Q: What are the two sequences?

A: The target is the outer membrane protein assembly factor BamB from Rhodobacterales: MSGPPDVAPVTVNGLRIDALHWGKDRGLGQNGGYVTATDPASDTELWAQKVYDITYGDKSPQKYDLFITKLTVVDDGAAVQITDQDGRVFHLDPATRAVRMIMAPVPDAPRPNPRKPS

The starting design is a 67-residue minibinder: SIYARIYRLTERITRRIMRVVRANPGSPPYAEAMREGAGVSEKEALRRAEKRLRDYIAWILRQILLN

Predicted starting complex, target first:
Amino acid sequence: MSGPPDVAPVTVNGLRIDALHWGKDRGLGQNGGYVTATDPASDTELWAQKVYDITYGDKSPQKYDLFITKLTVVDDGAAVQITDQDGRVFHLDPATRAVRMIMAPVPDAPRPNPRKPS
Amino acid sequence: SIYARIYRLTERITRRIMRVVRANPGSPPYAEAMREGAGVSEKEALRRAEKRLRDYIAWILRQILLN
């Protein structure tokens, strides 16, 4: 099946963190690069956080979408690392919502790519 | 906007399908949700299945409406 990656949610500091792929549908201006935090007890979404900016060019917008591929719990359950399709890794502290890149893009031989250049 | 239309259709279709899935614990889609969510609660497995479906429906609608 083609489409954005299937990204398992994680629980970090008492919050369920999910990748949000279709940010344009929610008026956020980009597809990919967002996570949401949900209170698991109430199932109430508390916030959505941009992890990285996507710059859209003149081609079909789908050629520029860049999706999160993995969420990893770190810092003894206090933070999440976020991996994208380009192999960048970001650190998000859910308590402060601070985001920083901790691994630059890694040029790679063929990798699974849910983005579909056409 | 087209994105707002995709959002509304995606939510409507996802809700309808998941209502049927949740009501039918013996069905193949329910079994798939339990397999994919091994190690988590049944409620959590269904929530994950709902998100996968929503993301897939949104992708399908883009192929139809934007491509």

Q: Where do they meet?

A: The binder's third helix lies along the target's N-terminal residues, the strand carrying R16, D18 and A19, and the loop residue W22. Its first helix reaches the target's K24 and D25, and its second comes near the target's D6. Every structure and binding outcome here is computed, and none has been measured.

Q: The first trial is K51F, in the binder's third helix. True or false: it would cost the binder some binding.

A: True, the predicted loss is large. K51 rests against the target's D18 and hydrogen bonds to the backbone of A19. Phenylalanine has neither the charge nor the hydrogen bond donor, and the variant cannot be placed confidently on the target. The starting sequence remains the working design.

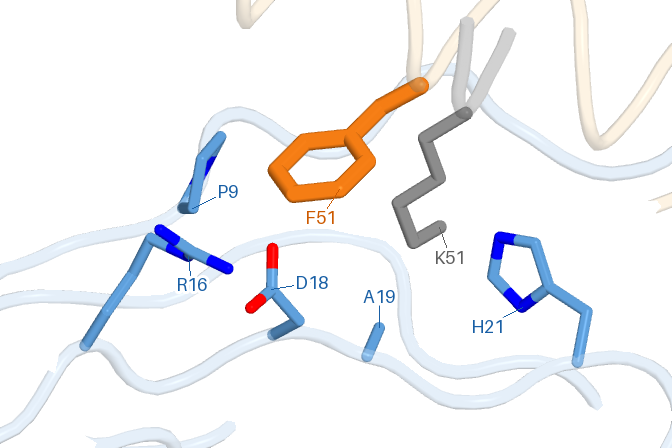
K51F near the target's D18, A19 and H21, with the old side chain gray, the new one orange and target residues blue. In every panel, a dashed line is a polar contact in that particular model; the text follows the consensus of the predictions, so the two can differ.

Q: Summarise the binding consequence of A58Y, further along that helix.

A: Greatly reduced binding is predicted, so A58 stays. The alanine sits against the target's W22, while the tyrosine variant has no reliable pose. There is probably too little room for a large ring.

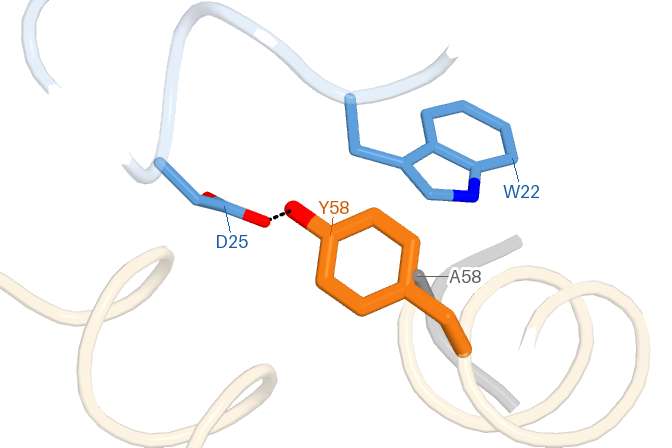
A58Y with the target's W22 and D25.

Q: Is R47S, also in the third helix, likely to gain or lose affinity?

A: It is predicted to lose affinity, and is dropped. R47 lies against the target's R16, despite their like charges, and forms a salt bridge with the target's D43. Serine hardly reaches either. The lost packing and ion pair seem to outweigh any relief from repulsion, even though the binder's I6 and Y7 pick up contacts.

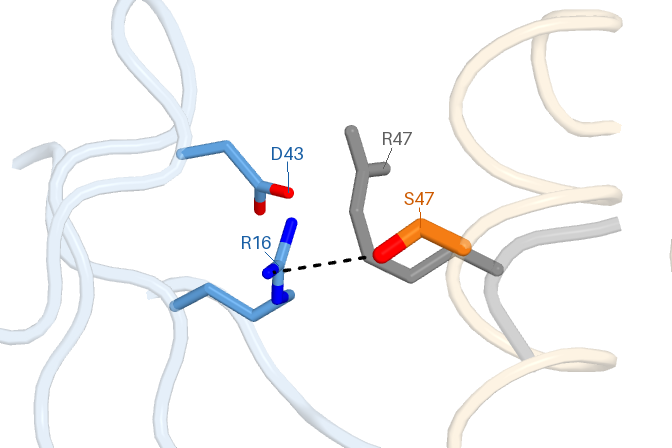
R47S with the target's R16 and D43.

Q: A colleague thinks E36R, in the second helix, binds more poorly than the working design. Is that so?

A: No, it is predicted to bind more strongly. E36 holds a negative charge close to the target's D6, and arginine turns that likely repulsion into a salt bridge. E36R joins the working design.

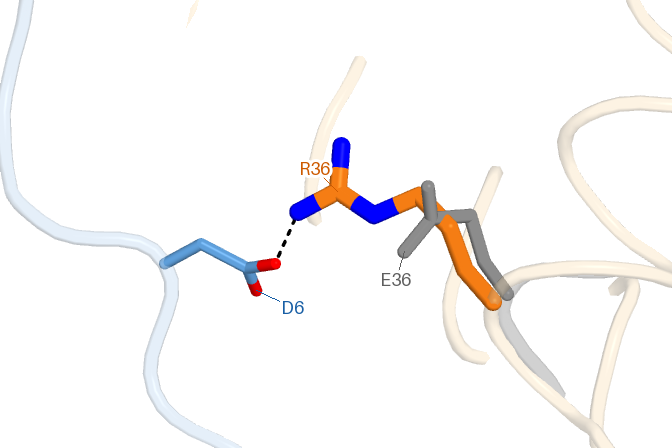
E36R with the target's D6.

Q: Do L9I, A31R and I57V together, one in each helix, bring a gain in affinity?

A: Yes, predicted affinity improves, and all three are carried forward. None of these positions touches the target steadily before or after, so the contacts do not explain the gain, and no single mutation can take the credit.

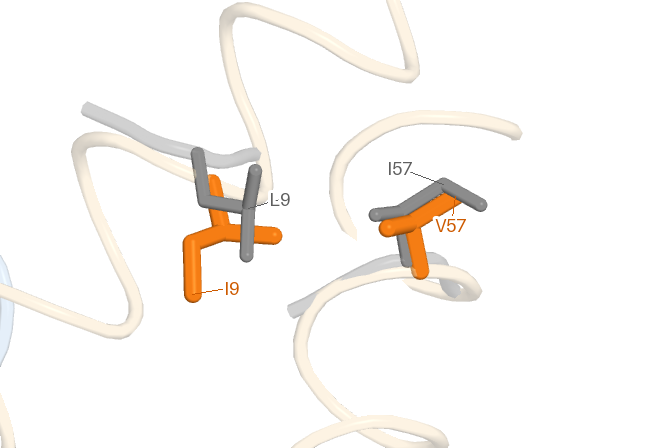
L9I and I57V, with no target residue close enough to draw.

Q: True or false: combining R48G, K51D and R62T in the third helix would cost binding.

A: True, predicted binding falls sharply and the set is discarded. In the working design, R48 leans on the target's P9, K51 engages D18 and A19, and R62 lies against W22 while pairing with D25. The variant has no dependable pose. Aspartate may repel the target's D18, and glycine may loosen the helix, but the effects cannot be separated.

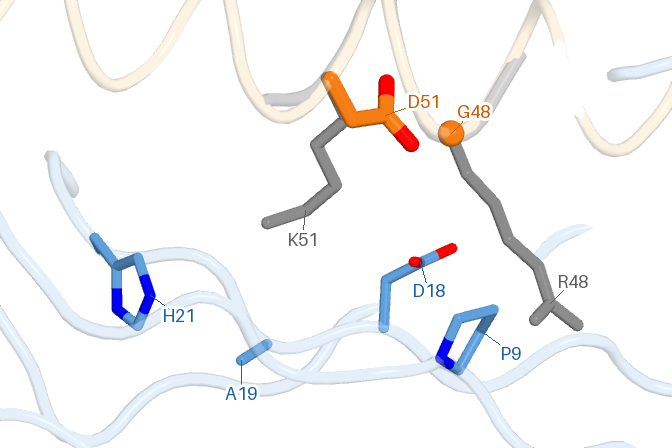
K51D and R48G laid onto the earlier design's pose, with the target's P9, D18, A19 and H21.

Q: What does R5L, in the first helix, do to binding?

A: Predicted binding is essentially unaltered. Neither arginine nor leucine keeps in contact with the target here, which may be why losing the charge matters little. The working design keeps R5.

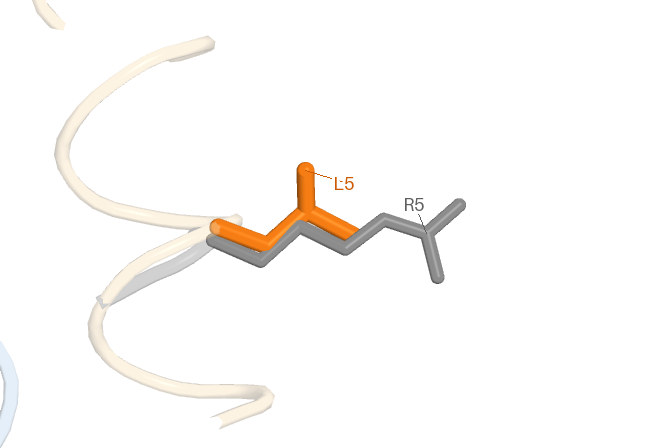
R5L, with no target residue near enough to show.

Q: Assess whether E11R, in the same helix, is likely to gain or lose affinity.

A: Likely neither; predicted affinity holds. Neither side chain has a lasting target contact. The binder's Y7 settles against the target's R26, with no clear benefit, and the mutation is not adopted.

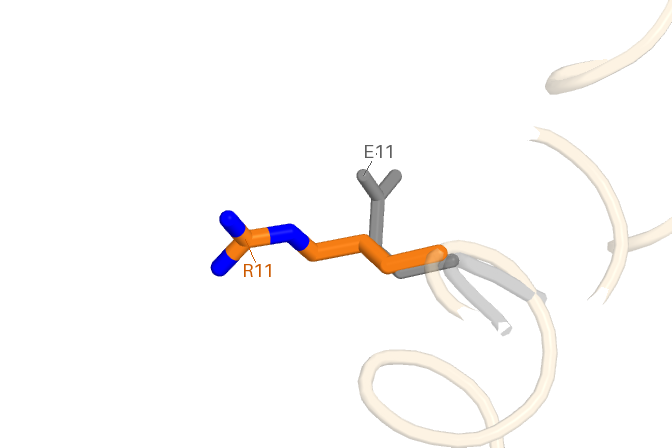
E11R, with no target residue in drawing range.

Q: Is my colleague right that K51A binds more poorly than the working design?

A: Yes, far more poorly in the prediction, so K51 stays. Alanine gives up both the contact with the target's D18 and the hydrogen bond to the A19 backbone. Since a small side chain fares badly just as phenylalanine does, the lysine's reach and charged amino group are probably what count.

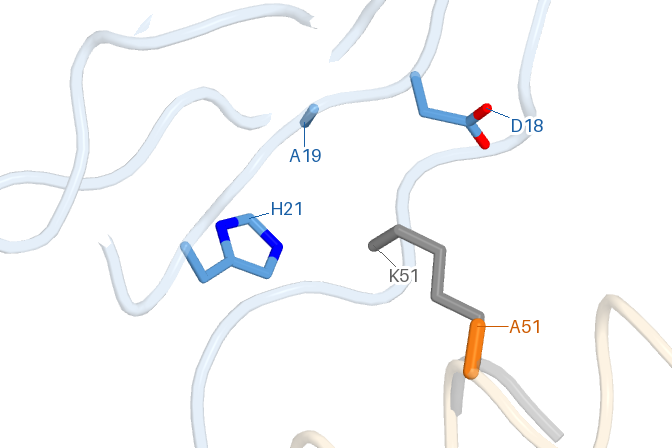
K51A with the target's D18, A19 and H21.

Q: Is Y3I, near the start of the first helix, a gain-of-affinity mutation?

A: No, it greatly reduces predicted affinity and is set aside. Y3 packs against the target's K24, whereas isoleucine only grazes K24 and D25. A broad aromatic ring plausibly covers the lysine's hydrocarbon chain better. A new contact between the binder's D55 and the target's H21 does not compensate.

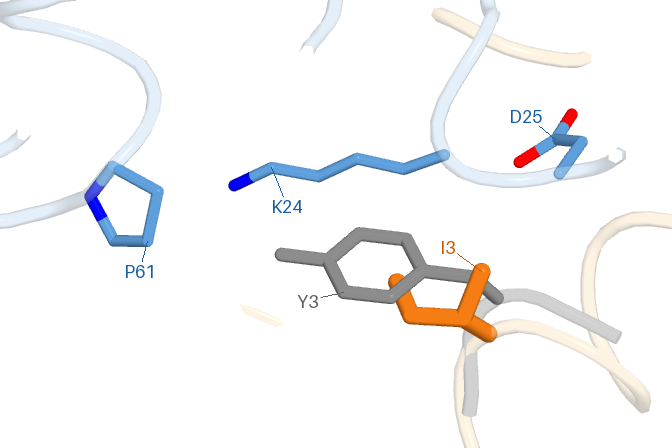
Y3I with the target's K24, D25 and P61.

Q: True or false: D55F, in the middle of the third helix, would cost some binding.

A: True, a large loss is predicted, and D55 is kept. This position makes a backbone-mediated hydrogen bond with the target's W22, and with phenylalanine no convincing pose emerges. A bulky, nonpolar ring may crowd a spot suited to a short, polar side chain.

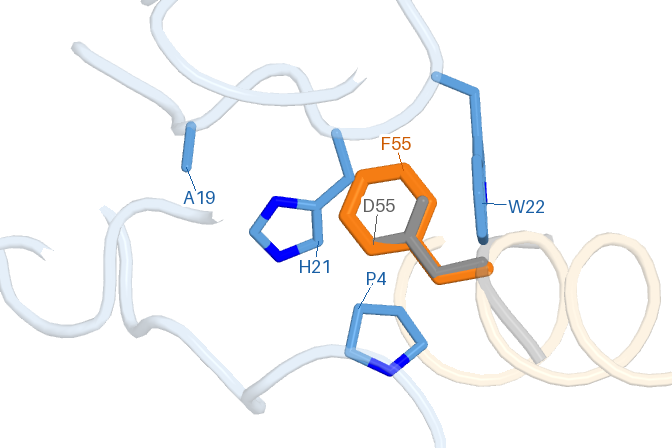
D55F with the target's P4, A19, H21 and W22.

Q: Summarise the effect of R15D in the first helix, R48I in the third and N67Q at the C-terminus, made together.

A: Reduced binding is predicted, and none is retained. Position 15 stays clear of the target, and I48 touches the target's P9 as arginine does. Q67 hydrogen bonds to the target's Q62, which N67 only brushes in the working design, and the binder's R52 gains a salt bridge with D6. These contacts do not account for the decline, and no one mutation can be blamed.

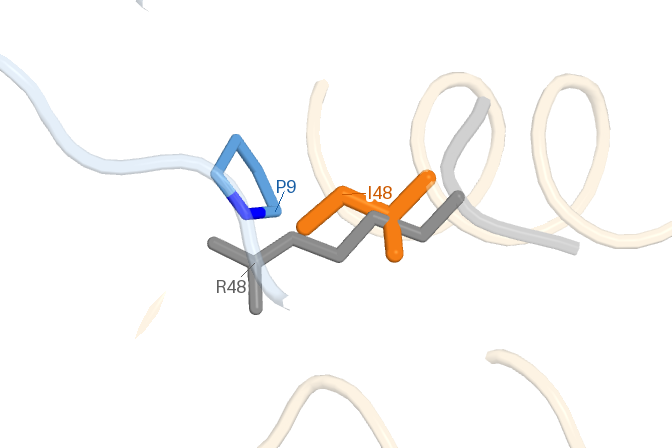
R48I with the target's P9.

Q: Would W59S, in the third helix, be likely to gain or lose affinity?

A: The prediction is a loss, so W59 remains. The tryptophan spreads across the target's M1, S2, G3, P4 and W22, and hydrogen bonds to the S2 backbone. Serine only skims S2, G3 and W22, apparently too small to fill the space between the target's N-terminus and that ring.

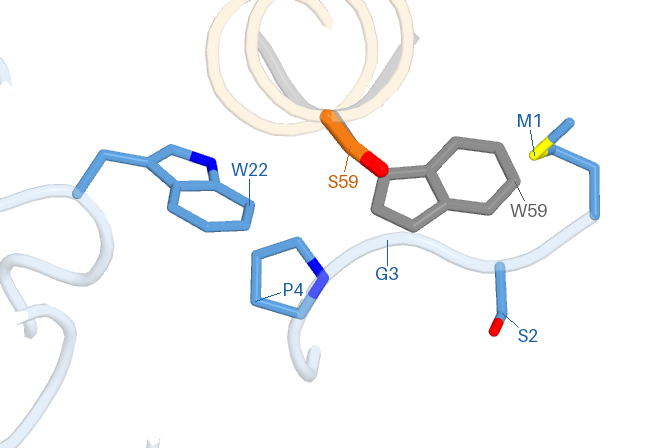
W59S with the target's M1, S2, G3, P4 and W22.

Q: My colleague expects R62L, late in the third helix, to bind more poorly than the working design. Does it?

A: Yes, the predicted drop is large, and leucine is not kept. It still lies against the target's W22, but arginine's salt bridge with D25 is gone. The binder's D55 also trades its backbone-mediated bond with W22 for another hydrogen bond to that residue. Packing alone seems insufficient without a polar partner for D25.

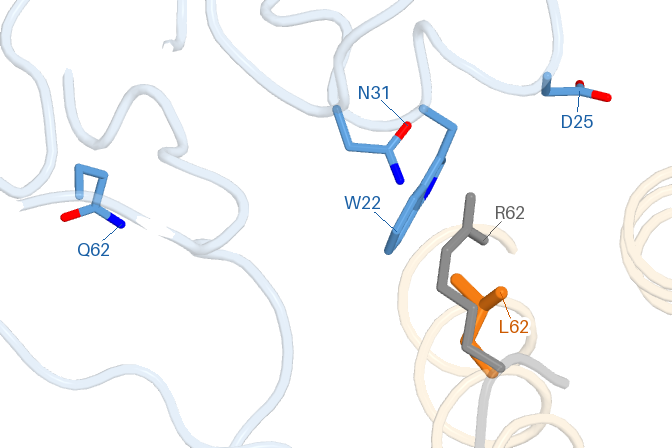
R62L with the target's W22, D25, N31 and Q62.

Q: Does E44D, early in the third helix, bring a gain in affinity?

A: No, predicted affinity is about the same. E44 only just reaches the target's P9 and R16, and the shorter aspartate makes no steady contact. There seems to be little to lose here, and E44 stays.

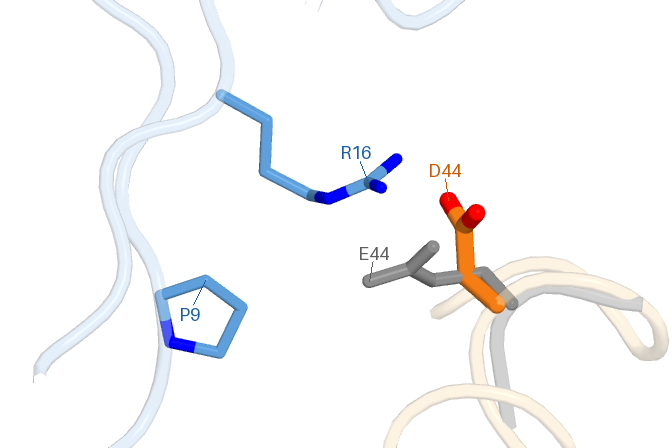
E44D with the target's P9 and R16.

Q: True or false: R48H would cost the binder some binding.

A: True, predicted binding weakens, so R48 is retained. Histidine still rests on the target's P9, and the binder's R47 gains packing against D43, so the contacts give no clear reason. Arginine's length or charge may matter, which would also fit the earlier variants carrying glycine or isoleucine here, though those contain other mutations.

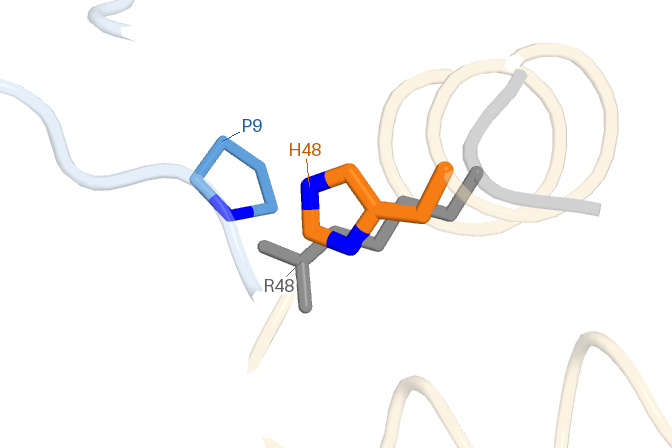
R48H with the target's P9.

Q: What is the binding consequence of R62H?

A: Enhanced binding is predicted, and the mutation enters the working design. Histidine keeps arginine's contact with the target's W22 and replaces the salt bridge to D25 with packing and a hydrogen bond. It also makes a backbone-mediated hydrogen bond with the target's Q62. Elsewhere, the binder's I6 meets D25, while its D55 touches H21 and adds a hydrogen bond to W22. Set beside leucine, this suggests the position needs a polar link to D25, though not necessarily a salt bridge.

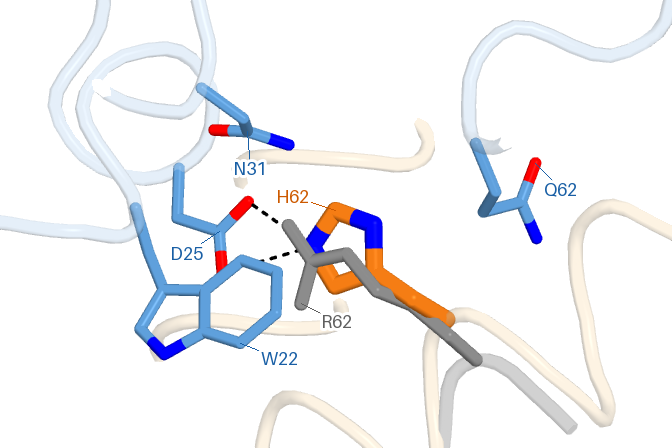
R62H with the target's W22, D25, N31 and Q62.

Q: Which design comes out best overall?

A: The one carrying L9I, A31R, E36R, I57V and R62H, which is predicted to bind far better than the start, with a confidently modelled interface: SIYARIYRITERITRRIMRVVRANPGSPPYREAMRRGAGVSEKEALRRAEKRLRDYVAWILHQILLN

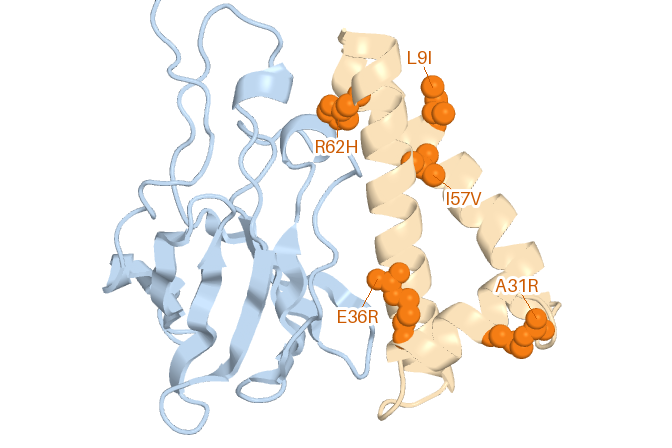
The whole final complex, with the target pale blue, the binder pale orange and the side chains that differ from the start as orange spheres.

Q: So what does this target want from a binder?

A: The predictions favor a helix fitted closely around the target's W22. On the binder, that means a short, polar D55, a small A58, a large aromatic W59 that also covers the target's N-terminus, and H62, which packs while hydrogen bonding to D25.

They also favor long, positive side chains nearby: K51 for the target's D18 and the A19 backbone, R36 for D6, R48 over P9, and R47, which lies against R16 and pairs with D18 in the final model. In the first helix, the aromatic Y3 covers the target's K24, while I6 and Y7 rest on D25. Binder positions 5, 11 and 44 tolerate the changes tried.

The predictions argue against bulky rings at binder positions 55 and 58, smaller side chains at 3, 47 and 59, replacing K51, a negative charge facing the target's D6, and a purely nonpolar residue at binder position 62.